Designing a minibinder against a Niastella T9SS type A sorting domain-containing protein

The target was a T9SS type A sorting domain-containing protein from Niastella, possibly a single domain of it.

Target sequence: MEKPSTTFHVEPQKVYDKQSNMLTWYVTESGIVNVWLQHGASESYKLTDINGRIINQGDLKDGRVMFTELERSIYTIHVNTAKGTIRKEIDIQ

Starting binder sequence: NNLASQAGQLIDGDQAPENIDRFRRELRRRGIKREEALRRYRPVVPPEDREFFEWVVDIVAPQ

Predicted starting complex, target first:
Amino acid sequence: MEKPSTTFHVEPQKVYDKQSNMLTWYVTESGIVNVWLQHGASESYKLTDINGRIINQGDLKDGRVMFTELERSIYTIHVNTAKGTIRKEIDIQ
Amino acid sequence: NNLASQAGQLIDGDQAPENIDRFRRELRRRGIKREEALRRYRPVVPPEDREFFEWVVDIVAPQ
């Protein structure tokens, strides 16, 4: 089902984690995971499953990437920026 | 609390998926489609945040 109907807040990051606020994700009703990097361009990314296995990787296009056909699970996206690697958990319910 | 305020929360917060989904639900409840959402609310969004706002509208607004 859609992730936004989850009772838990999807903000696991701390206040001091300013760089992770530059990376946003949203899962549509059709299950498409949309990712946006503020001021992003072609930064490299990796998507890992709960065991840390890389299930997808590549470069953002204009700061964006989409993933389809992911299973209902928790994933982590890792985006390599000039200021460091930003990591966010993506919860697909 | 109104739709303009929800657009502002998209920009100012950590841009959590919950805020994006709340905005989606309100657009649907009011029958506001993509073009109208952009026309009404893009101008009230600070210029530096308009690309993000357009991305949100493109992925959540009804056609």

All structures and changes in binding described here were computed by a predictive model, not measured.

Variant 1. With D21W and D49Q made in the starting binder, predicted binding was poorer. Binder D21, in helix 2, had hydrogen-bonded to target Y26 and rested against it, while D49, in helix 4, had no steady partner. The model could not place the variant reliably. Loss of the hydrogen bond was a plausible cause, but the pair did not separate the two changes.

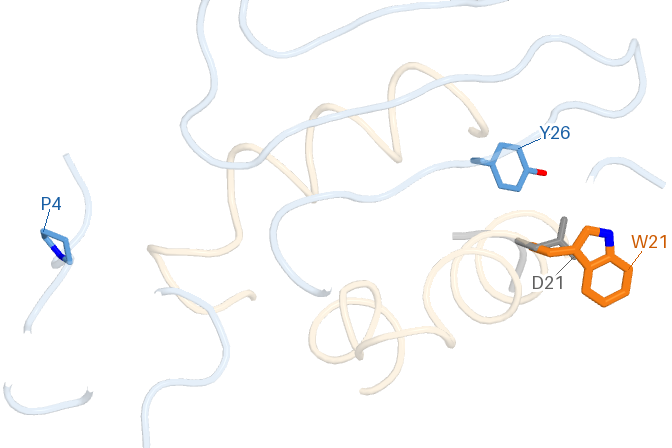
D21W is shown near target P4 and Y26, with the old side chain gray, the new one orange and target residues blue. The close-ups each come from a single predicted structure, whose polar contacts are dashed; the text follows the consensus of the predictions, so the two can differ.

Variant 2. D21W alone left the binder's predicted hold far looser than that of the starting design. No dependable binding arrangement emerged. Tryptophan is bulky and cannot accept a hydrogen bond as aspartate does, so it probably made a poor partner for the hydroxyl of target Y26.

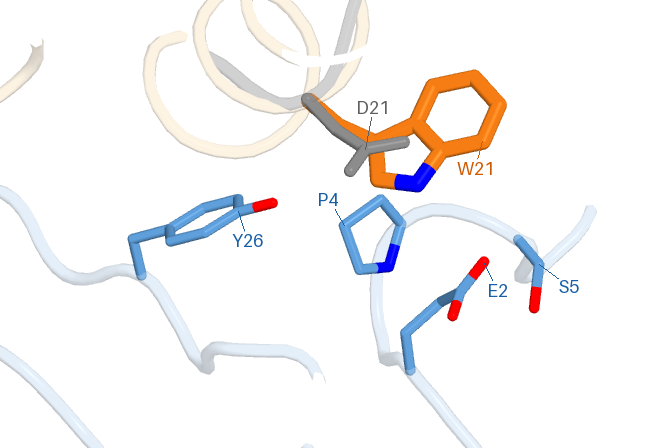
D21W is laid onto the earlier design's pose, beside target E2, P4, S5 and Y26.

Variant 3. With F52Y and W55F present, the binder's hold was expected to loosen greatly. In helix 4, F52 had lain against target T24 and W36, and W55 against target T24, N34, V35, W36 and R64. Adding a hydroxyl to one ring while shrinking the other may have spoiled this shared patch, although the new complex was too uncertain to inspect.

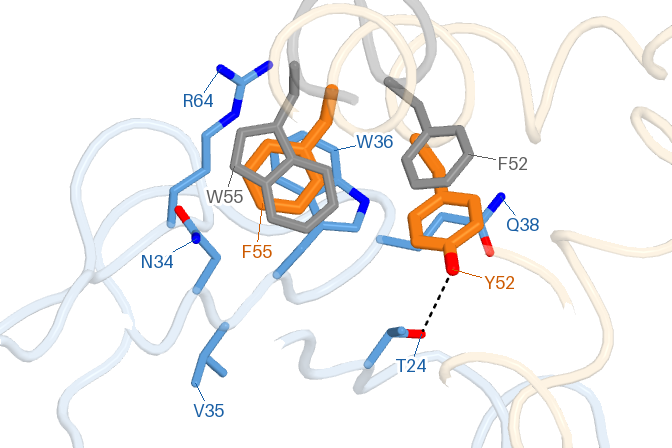
F52Y and W55F are shown with target T24, N34, V35, W36, Q38 and R64.

Variant 4. For W55F alone, the model indicated impaired binding. It found no convincing placement for the binder. Phenylalanine kept the position aromatic, but its single ring probably covered less of the target's strands than tryptophan had. The starting design remained the best so far.

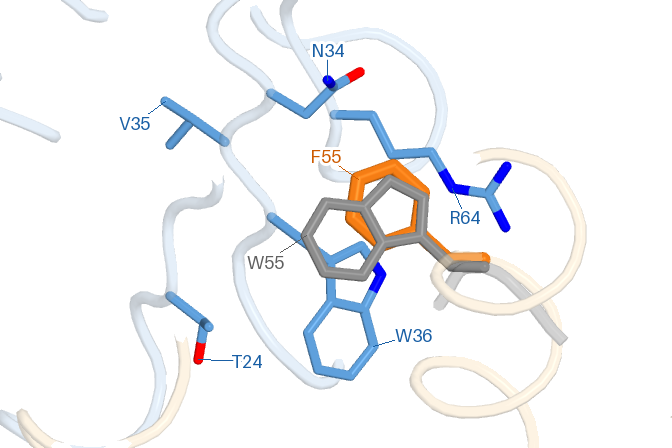
W55F is shown among target T24, N34, V35, W36 and R64.

Variant 5. In the V44L variant, the predicted interaction with the target was strengthened. Neither valine nor leucine at this helix 3 position made steady contact with the target, so direct contacts did not explain the gain. The binder shifted on the target, perhaps because the larger side chain adjusted the packing between its helices. V44L was carried forward.

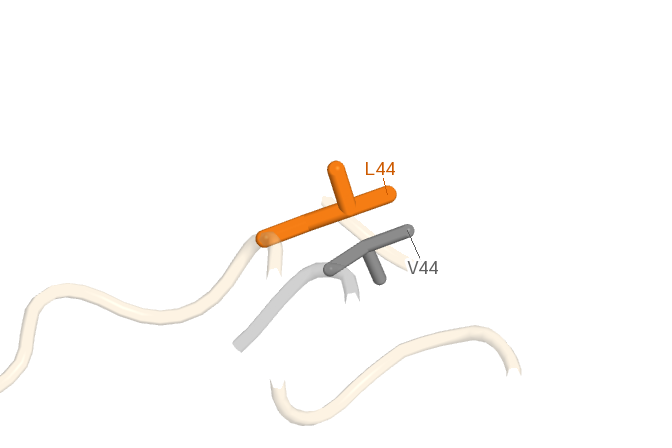
V44L is shown with no target residue close enough to be drawn.

Variant 6. After E48L and I59W, modelled binding moved sharply downward from the best design so far. Binder E48 had no steady target contact, whereas I59 had nestled against target Y26 and N34. A tryptophan may have been too large for that spot, but the variant's placement was uncertain and neither change was tested alone.

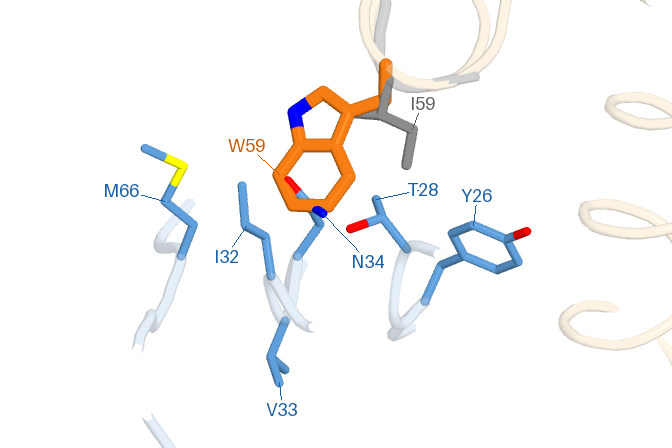
I59W is laid onto the earlier design's pose, near target residues including Y26, T28 and N34.

Variant 7. When D21V was made, binding was predicted to be poorer. The binder shifted, and valine only grazed target Y26, with no hydrogen bond. Both a large and a small hydrophobic replacement had now fared worse, suggesting that the polar interaction of aspartate mattered here.

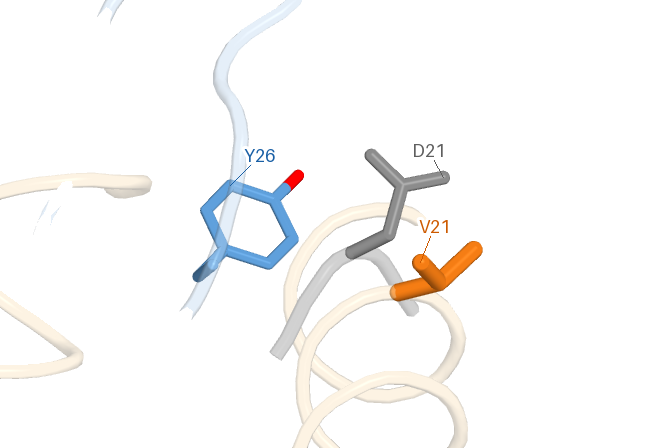
D21V is shown beside target Y26.

Variant 8. W55F, this time in the design carrying V44L, left the computed hold far looser. Binder W55 had still spanned target T24, N34, V35, W36 and R64, and without it the model again settled on no reliable complex. The apparent need for the larger ring thus held in two backgrounds.

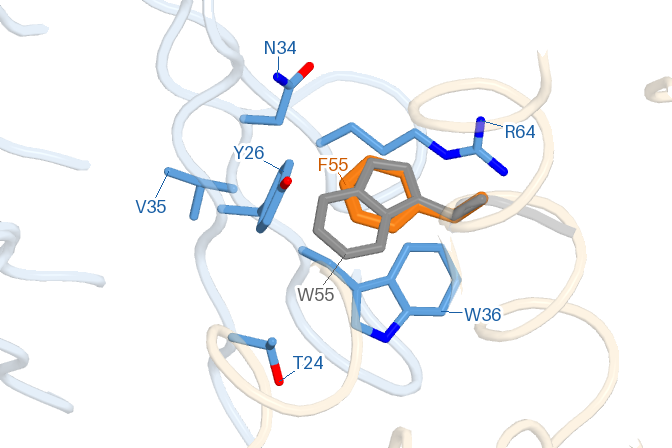
W55F is laid onto the earlier design's pose, with target T24, Y26, N34, V35, W36 and R64.

Variant 9. With I20P and E51P present, the hold was predicted to loosen greatly. Binder I20 had leaned on target Y26, and binder E51 had come to lie against target W36; the new contacts could not be assigned. Proline lacks the backbone NH that helical hydrogen bonding requires, so either change could have disturbed a helix as well as removing a contact.

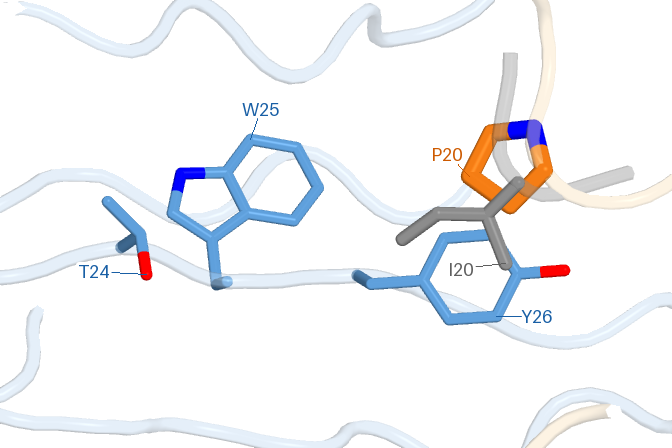
I20P is shown with target T24, W25 and Y26.

Variant 10. For I11M with I20L, the model reported severely impaired binding. Binder I11, in helix 1, had only brushed target M22, while I20 sat against target Y26. The variant had no trustworthy placement. The fuller contact made position 20 the likelier culprit, since leucine branches differently from isoleucine, but the pair could not establish this.

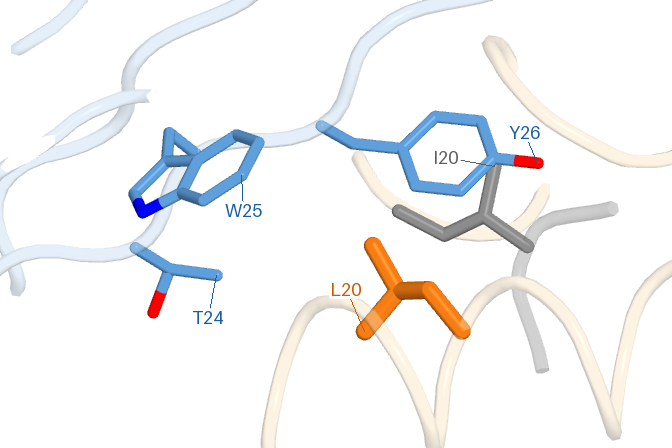
I20L is shown facing target T24, W25 and Y26.

Variant 11. In the variant with Q15R and E51P, the modelled interaction was greatly strengthened. Binder Q15, in a loop, had lacked a steady partner, but the longer arginine hydrogen-bonded to target Q38 as the binder repositioned. Binder P51 lightly touched target W36 and R64, where glutamate had rested on W36. Neither change could be credited alone, though proline was evidently tolerated at 51 here, which cast suspicion on I20P in variant 9. Both changes were kept alongside V44L.

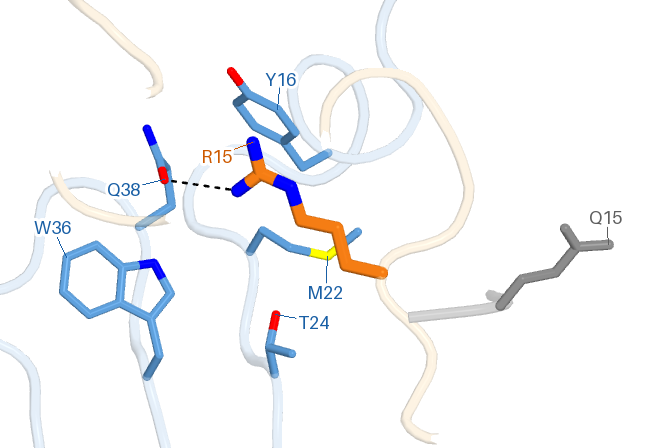
Q15R is shown with the old binder laid onto the new pose, near target Y16, M22, T24, W36 and Q38.

Variant 12. After R24P and E48L, predicted binding fell steeply. Binder R24 had formed a hydrogen bond to target Y26 and a salt bridge with target E29, while E48 had only skimmed target K14 and Q38. No reliable complex remained. Proline could supply neither of arginine's interactions and may have distorted helix 2, although E48L could also have contributed.

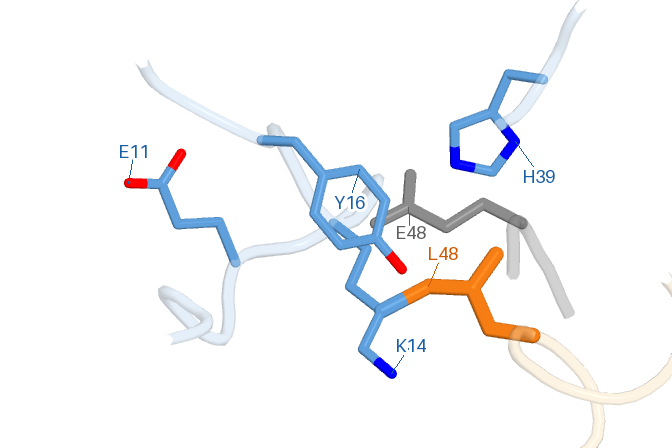
E48L is shown near target E11, K14, Y16 and H39.

Variant 13. When P17V and P51W were made, expected binding was far poorer. Binder P17 had rested on target W25, and P51 had lightly met target W36 and R64. Proline rings often sit well against aromatic faces and also restrict the backbone. Losing either property, or adding bulk at 51, might explain why the model could not place this variant with confidence.

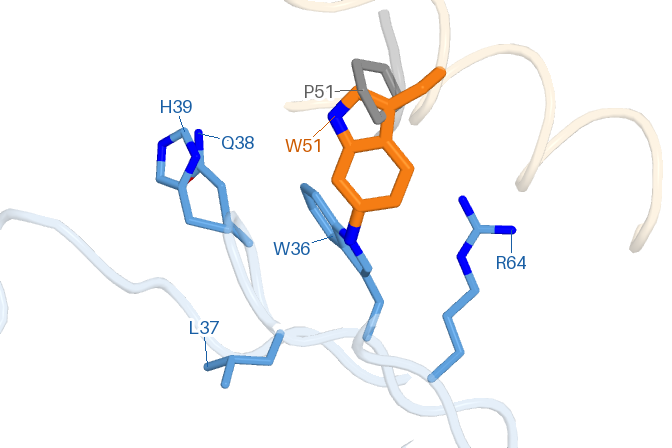
P51W is shown with target W36, L37, Q38, H39 and R64.

Variant 14. N1G with R24K left the predicted hold about as it was. Binder position 1 had no steady contact before or after. Despite a shift in the binder, lysine retained both the hydrogen bond to target Y26 and the salt bridge with target E29, suggesting that either long, positive side chain could serve. The changes were not kept.

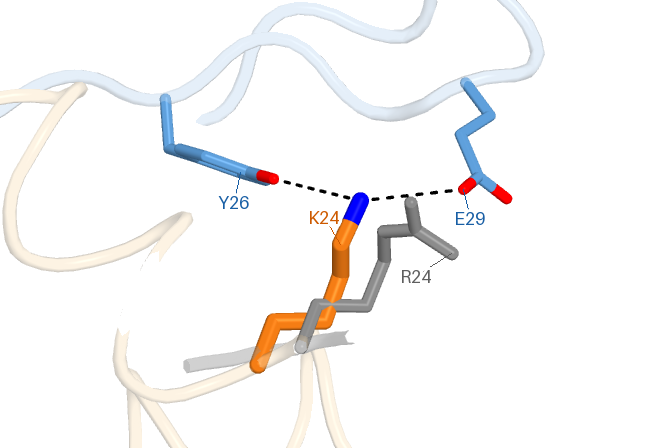
R24K is shown beside target Y26 and E29.

Variant 15. With R28Y and D49E present, the hold was computed to tighten. Binder position 28 gave up its salt bridge with target E29, and the tyrosine found no steady partner. As the binder shifted, position 49 traded a salt bridge with target K14 for a hydrogen bond to target Q38. Glutamate's extra reach may have helped, but the separate contributions were unknown. Both changes joined the best design so far.

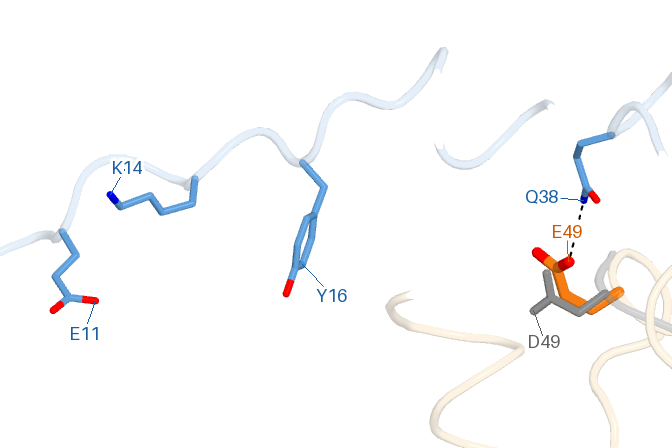
D49E is shown with target E11, K14, Y16 and Q38.

Variant 16. For G13P, the model gave greatly impaired binding. The backbone of this loop glycine had hydrogen-bonded to target N21; proline lay against target M22 instead. The binder moved, bringing its I11 onto target M22 and its D12 and D14 into salt bridges with target K14, but its R15 and E49 both lost their hydrogen bonds to target Q38. Glycine probably allowed a loop shape that proline could not adopt, and the new contacts did not compensate.

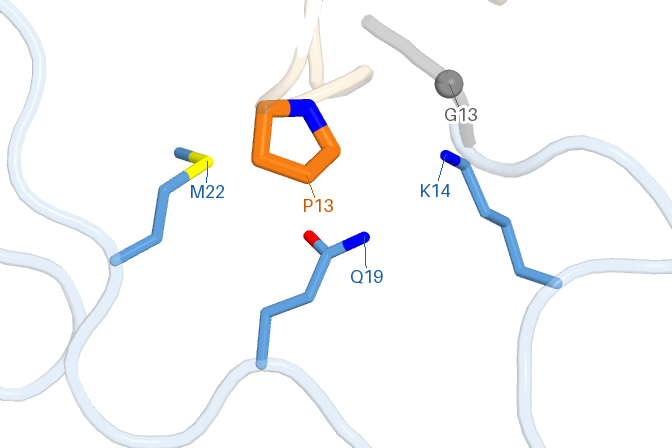
G13P is shown with the old binder laid onto the new pose, near target K14, Q19 and M22.

Variant 17. In the variant with I20L and E48K, the predicted interaction was greatly weakened. Leucine still met target Y26 and also reached target T24, as did binder R15. However, in the shifted complex binder D21 no longer packed against target Y26, and position 48 lost its faint contact with target Q38. Either the altered shape at 20 or the charge reversal at 48 could have been responsible.

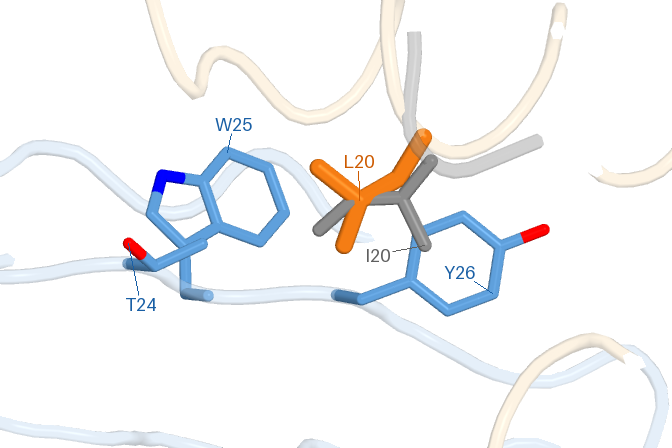
I20L is shown alongside target T24, W25 and Y26.

Variant 18. After E49N, modelled binding dropped sharply. Binder E49 had hydrogen-bonded to target Q38, and the variant could not be placed reliably. Asparagine may have been too short to keep that bond, while lacking the charge that had let aspartate pair with target K14.

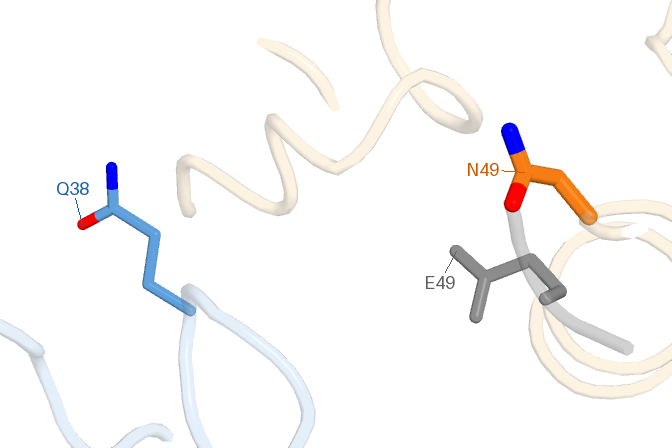
E49N is shown beside target Q38.

Variant 19. When I20M was made, binding was predicted to be far poorer. Isoleucine had fitted against target Y26, whereas methionine yielded no dependable complex. This change isolated binder position 20 and suggested that hydrophobicity was not enough. A need for isoleucine's compact, beta-branched shape would also fit the paired changes involving leucine and proline.

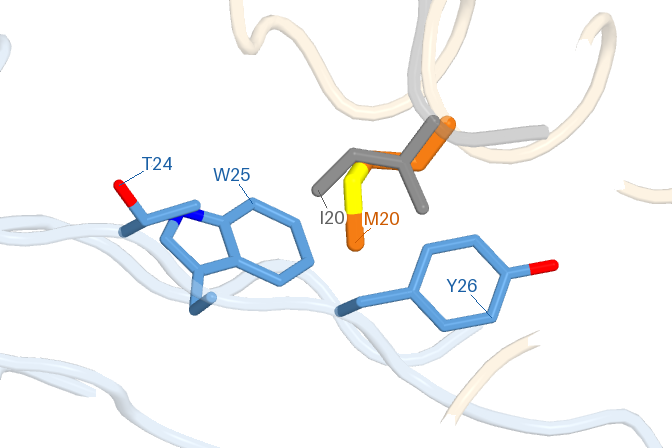
I20M is laid onto the earlier design's pose, with target T24, W25 and Y26.

The best design overall was variant 15, carrying Q15R, R28Y, V44L, D49E and E51P. It was predicted to bind far better than the starting design, and its interface was modelled with confidence.

Final binder sequence: NNLASQAGQLIDGDRAPENIDRFRRELYRRGIKREEALRRYRPLVPPEERPFFEWVVDIVAPQ

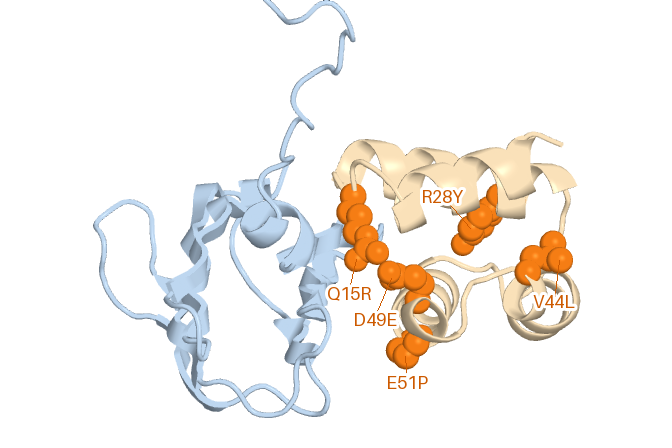
The whole final complex is shown with the target pale blue, the binder pale orange and the side chains that differ from the start as orange spheres.

The predictions favored a binder that covered the target's aromatic strand residues W25, Y26 and W36 with closely fitting side chains. In binder helix 2, this meant P17 against target W25, isoleucine at 20 and a hydrogen-bonding aspartate at 21 against target Y26, and arginine or lysine at 24 to link target Y26 and E29. In helix 4, the broad ring of W55 spanned target T24, N34, V35, W36 and R64. Binder P51 and F52 added contact with target W36, and the aliphatic I59 and V60 with target Y26.

Around this core, the predictions favored a flexible glycine at binder position 13, its backbone bonded to target N21, and long polar side chains, R15 and E49, reaching target Q38. Leucine at 44 helped without steady target contact. They disfavored hydrophobic replacements at 21, a smaller ring at 55, methionine at 20, asparagine at 49 and proline at 13. On the weaker evidence of paired changes, they also argued against leucine at 20, proline at 20 or 24, and tryptophan at 51 or 59.